# Side-chain swaps in a minibinder against RNA 2',3'-cyclic phosphodiesterase

The target, RNA 2',3'-cyclic phosphodiesterase from Niveibacterium: MGSPEAASRLFFALWPTERAAKALASMRDDASLVRAGRAMPTDSLHCTLAFVGDQDAASLGRLMTVAAVVRGGSFDVRFDQLNHWPHNRIVWAGMSAVPPALVRLASQLHAGLHSAGFGPLAPLTMPHITLLRHARPEGVLPEPDPAAWCCAEFVLACAAKKEASSSRYEVLARWPLAGGGE

The starting binder, 70 residues long: MTEEEKEDKLFMDLIKALAKPLNEYQHEKSDEKDLEPEEDPKFIKFENKMLRKYLKENPDKKKEYKELIQ

The binder's first helix runs from a helical patch of the target (P100, V103, R104) to its W85–N88 stretch. A binder loop then passes target H128, T130, R133 and F51, and the second helix lies against target P123.

Every structure and outcome here is computed, and none is measured. Each variant swaps binder residues in the best design so far, which we call the parent.

## H27I and D31T

With H27I and D31T, predicted binding is about the same, so the parent stays. At the end of helix 1, H27 rests against target P86, which isoleucine only brushes. Loop residue 31 gives up a faint touch on target H87. Neither contact seems essential.

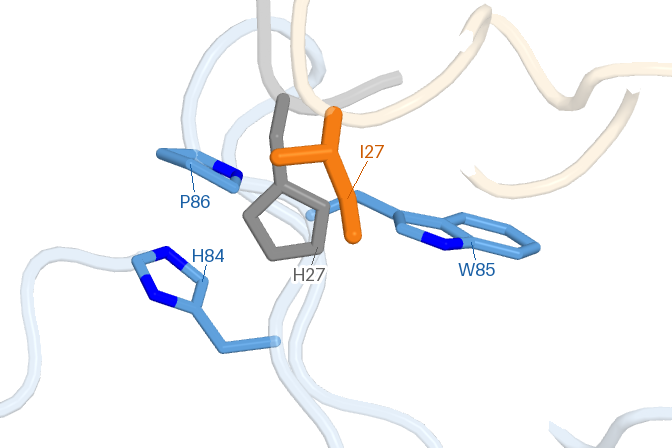
H27I near target H84, W85 and P86, with the old side chain gray, the new one orange and the target blue. Throughout, dashed lines are the polar contacts of just the one model drawn; the description keeps to bonds found in a majority of the models.

## E7F, D8K and E38Q

The variant carrying E7F, D8K and E38Q is predicted to bind far more tightly and becomes the parent. In helix 1, position 7 moves from target R104 to P100, a nonpolar ring that suits phenylalanine. K8 stays against P100 but forfeits aspartate's salt bridge to R104. In the loop, Q38 keeps glutamate's hydrogen bond to target T48 and its contact with F51. Extra nonpolar contact or shedding negative charge may help, but we cannot credit one swap.

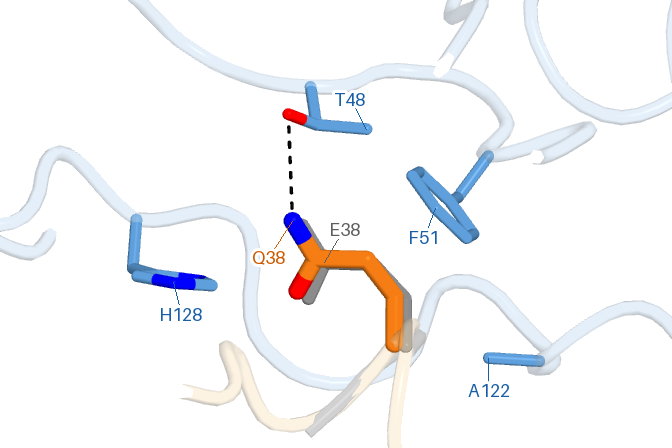
E38Q among target T48, F51, A122 and H128.

## D34H and F43Y

D34H with F43Y is predicted to bind far more weakly and is dropped. Histidine loses the loop aspartate's hydrogen bond to target H134. In helix 2, F43 lies against target W85 and H87, while tyrosine finds no lasting partner. Either loss could matter.

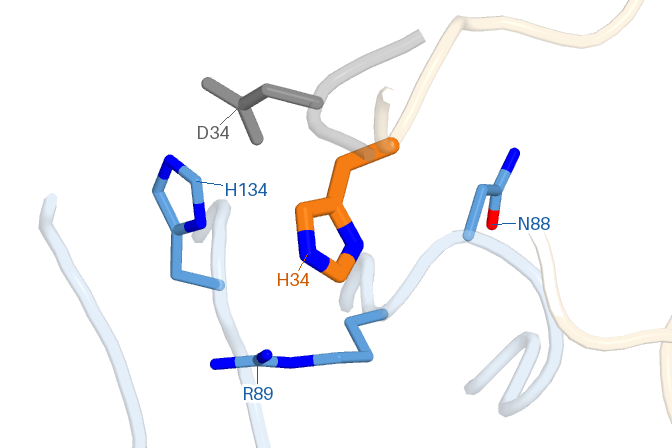
D34H by target N88, R89 and H134, with the old binder overlaid on the new pose.

## Q26M and E47K

Q26M and E47K together tighten predicted binding, and both carry forward. Q26, with no stable contact in this parent, becomes a methionine nestled among target W85, H87, N88 and M126, with a backbone hydrogen bond to H87. A flexible, nonpolar chain plausibly suits those surroundings. In helix 2, K47 keeps the hydrogen bond to target T125 and adds one to the P123 backbone. The pose also shifts, further blurring the credit.

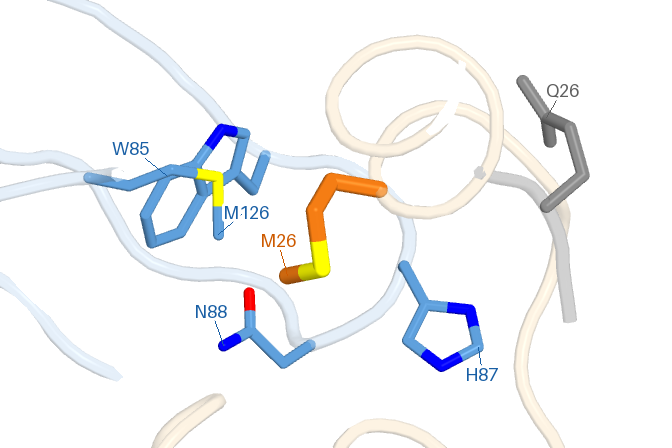
Q26M among target W85, H87, N88 and M126, with the old binder overlaid on the new pose.

## L14F and M26I

Predicted binding is far weaker with L14F and M26I, and we keep the parent. L14 only grazes target P123, whereas M26 is well surrounded. Branched isoleucine may fit poorly there, or phenylalanine may crowd helix 1, but the variant has no reliable placement to inspect.

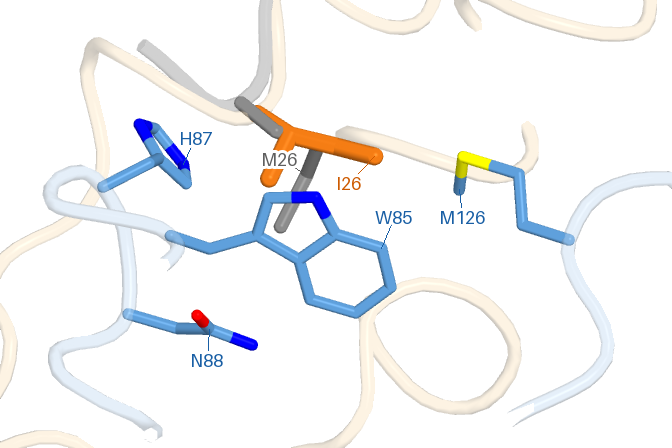
M26I by target W85, H87, N88 and M126, with the variant overlaid on the parent's pose.

## N23M

N23M alone is predicted to bind far more weakly and is set aside. This helix 1 position goes from brushing target W85 to lying against W85 and W92. Meanwhile, binder F7 loses target S107 and Q108, and binder H27 loses P86. The new contact may come at the expense of the whole helix's fit.

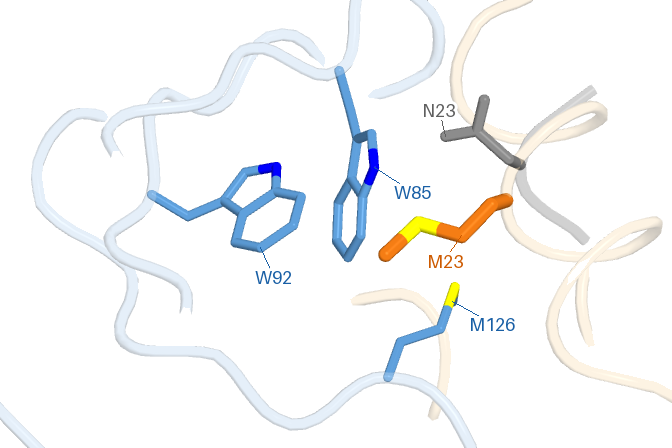
N23M near target W85, W92 and M126.

## M26Q, S30K and E36D

Combining M26Q, S30K and E36D weakens predicted binding sharply, so the parent stands. The pose shifts, and Q26 holds only target N88. K30 loses serine's hydrogen bond to the target H87 backbone. Aspartate, a carbon shorter than E36, loses hydrogen bonds to target H128 and T130 and the salt bridge to R133.

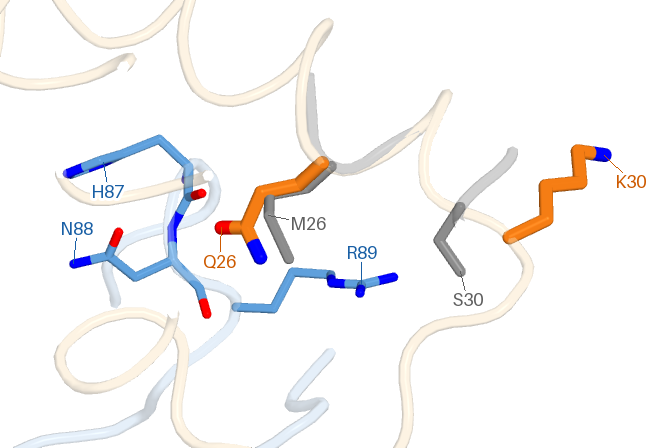
M26Q and S30K near target H87, N88 and R89, with the old binder overlaid on the new pose.

## K8L, H27K and E36Q

We also leave behind K8L, H27K and E36Q, a variant predicted to bind far more weakly. L8 adds contact with target V103, and K27 loosens from P86. Q36 still bonds to target T130 but loses H128 and, being neutral, the R133 salt bridge. That missing charge is a plausible cause, though not isolated.

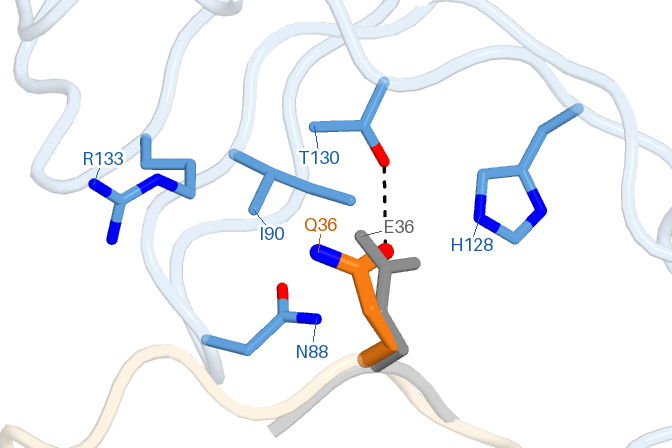
E36Q among target N88, I90, H128, T130 and R133.

## D34E

D34E leaves predicted binding essentially unchanged and is not adopted. Both acids form a salt bridge with target R89 and a hydrogen bond with H134, so this loop position apparently has room for either length.

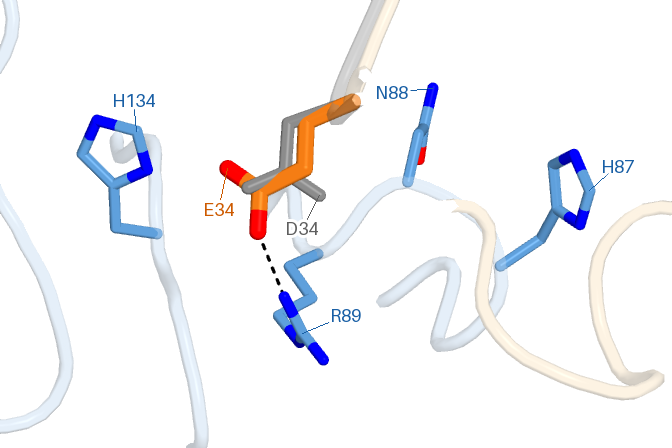
D34E beside target H87, N88, R89 and H134.

## L18M and K47F

The pair L18M and K47F is predicted to bind much more weakly and goes no further. Position 18 loses only a glancing contact with target T125. F47 lies against target P123, but its ring cannot replace lysine's hydrogen bonds to T125 and the P123 backbone, which may be the greater cost.

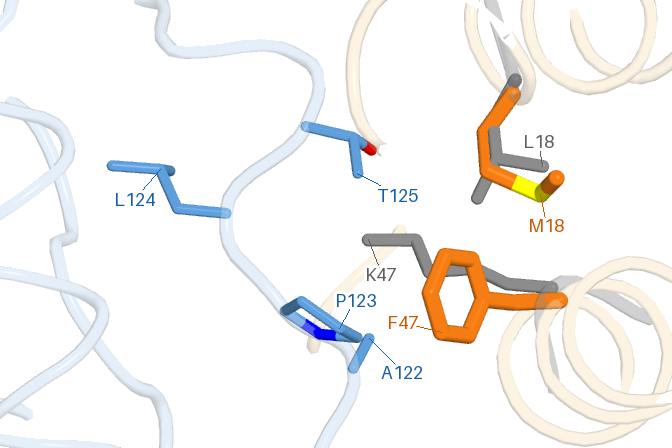
K47F and L18M near target A122, P123, L124 and T125.

## K8E, E39D and N48Y

K8E, E39D and N48Y make little difference to predicted binding, and the parent remains. E8 gains a salt bridge to target R104, and Y48 a hydrogen bond to the A122 backbone. D39 keeps its salt bridge to target R9 but leaves F51. Gains and losses may cancel.

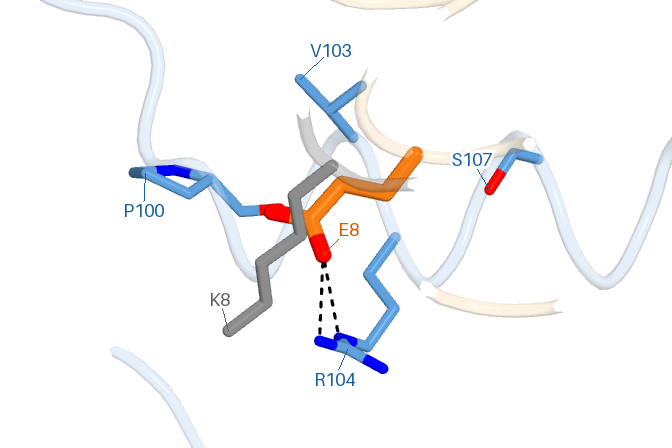
K8E by target P100, V103, R104 and S107.

## E4D, L35N and Y65L

With E4D, L35N and Y65L, predicted binding is far weaker, and the swaps are discarded. In the parent, E4 pairs with target R104, the L35 backbone bonds to N88, and Y65 in helix 3 bonds to H110. The variant's placement is too uncertain to show which of these survive.

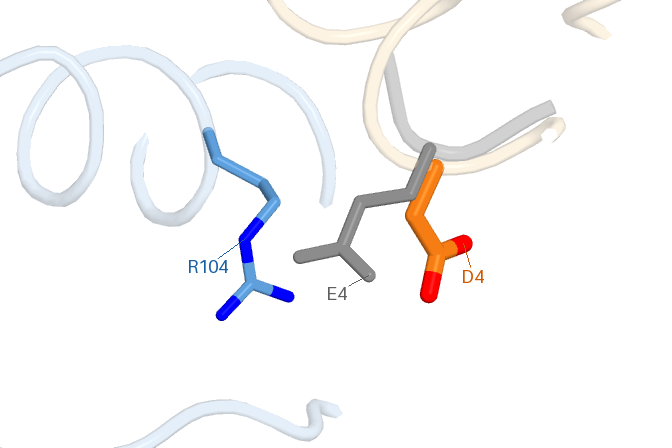
E4D by target R104, with the variant overlaid on the parent's pose.

## E32D and E36N

The variant with E32D and E36N is predicted to bind far more weakly and is not kept. The pose is different, and position 32 loses a faint contact with target R89. Shorter and uncharged, N36 loses target H128, T130 and R133, merely skimming Y169. Again, glutamate's reach and charge both seem to matter.

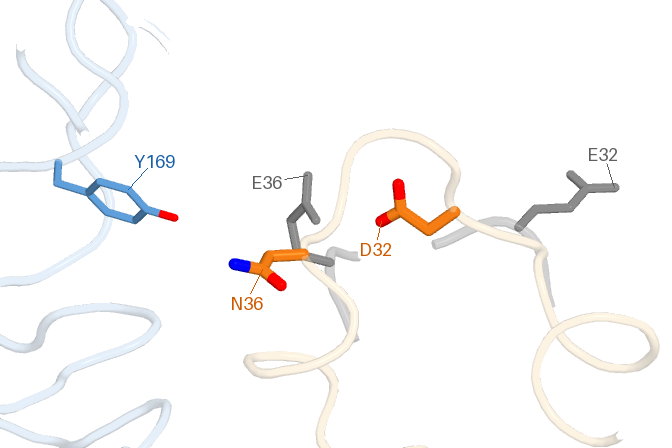
E36N and E32D with target Y169, the old binder overlaid on the new pose.

## K29E

Reversing a charge with K29E leaves predicted binding about level, and the parent stays. Either side chain only grazes target H87, glutamate also brushing P86, which probably explains the indifference.

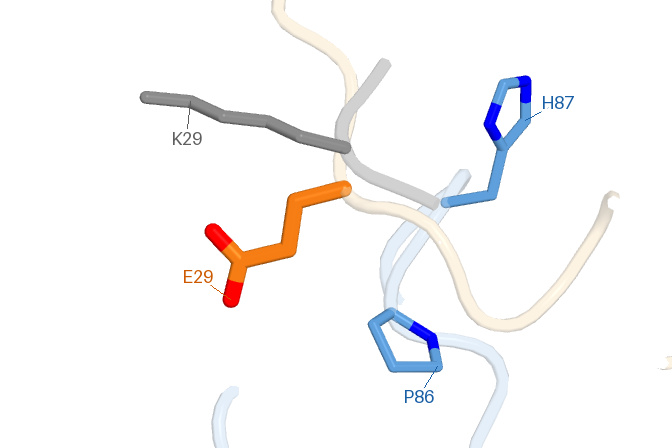
K29E near target P86 and H87.

## Y25D and D40E

Y25D plus D40E is predicted to bind much more weakly and is rejected. The parent's Y25 leans against target H87, while D40 hardly reaches it. Losing the aromatic ring could remove that contact or unsettle helix 1, but no trustworthy pose emerges to tell us.

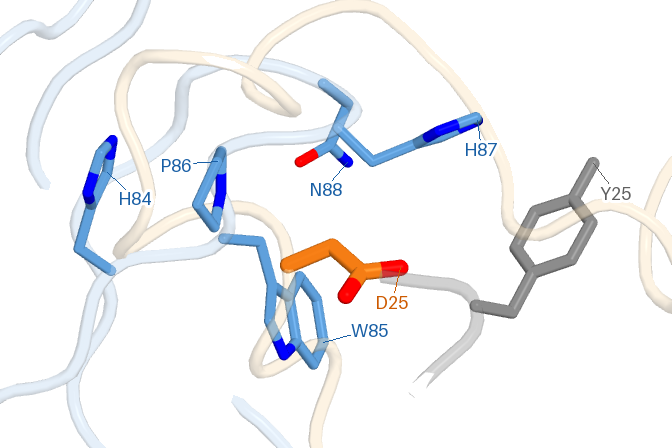
Y25D near target H84 through N88, with the variant overlaid on the parent's pose.

## F11L

F11L is predicted to bind more tightly and gives us a new parent. F11 touches target S107 and P123, whereas leucine sits against V103, R104 and S107. Binder M12 trades target V103 for V98 and P100. The smaller side chain probably lets helix 1 settle better against the target's helix.

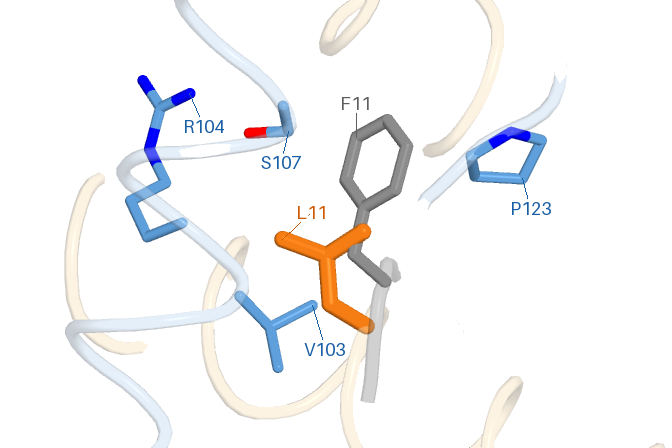
F11L among target V103, R104, S107 and P123.

## I69Y

I69Y weakens predicted binding, so isoleucine stays. At the end of helix 3, a light touch on target A111 becomes fuller contact with H110 and A111. The contacts do not explain the decline.

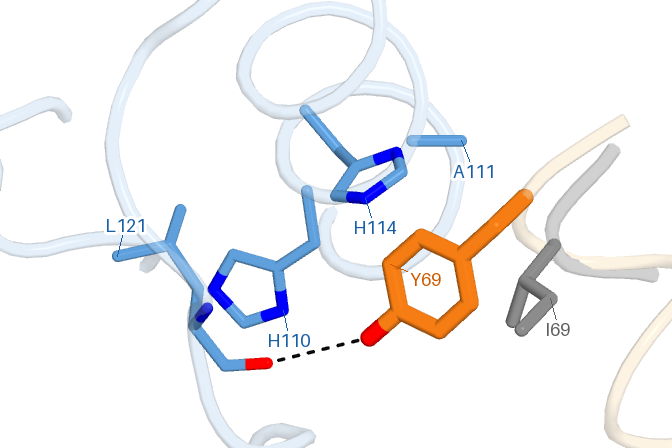
I69Y near target H110, A111, H114 and L121.

## M26Y

On its own, M26Y is predicted to bind far more weakly, and the parent holds. Methionine fits against target W85, H87 and N88, while the tyrosine variant cannot be placed with confidence. A large, rigid ring may not fit there.

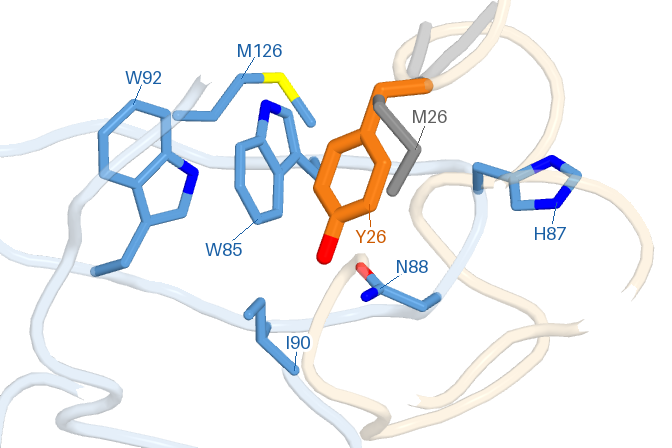
M26Y by target W85, H87, N88, I90, W92 and M126, with the variant overlaid on the parent's pose.

## The best design

The best design carries E7F, D8K, F11L, Q26M, E38Q and E47K. It is predicted to bind far more tightly than the start, with a confidently modelled interface.

Its sequence: MTEEEKFKKLLMDLIKALAKPLNEYMHEKSDEKDLEPQEDPKFIKFKNKMLRKYLKENPDKKKEYKELIQ

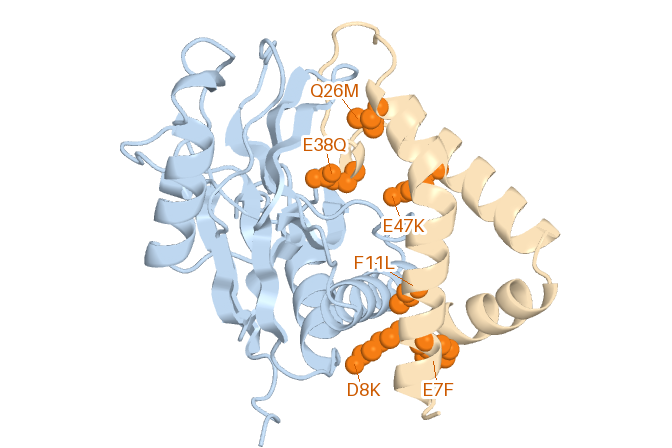
The final complex, with the target pale blue, the binder pale orange and changed side chains as orange spheres.

## What this target wants

Along helix 1, the predictions favor nonpolar side chains at binder positions 7, 11, 12 and 15, against target V98 through S107, with leucine preferred to phenylalanine at 11. They favor methionine at 26, against target W85, H87 and N88.

In the loop, they favor acids facing the target's arginines: either acid at 34 for R89, an acid at 39 for R9, and glutamate at 36 for R133, H128 and T130. Neutral glutamine serves at 38. In helix 2, lysine at 47 supplies hydrogen bonds to target P123 and T125. The evidence for these positions comes mostly from combined swaps.

The predictions argue against tyrosine at 26 or 69, methionine at 23 and, less directly, shortening or neutralizing E36. Added contact alone is a poor guide, since a larger side chain can touch more of this target and still weaken predicted binding.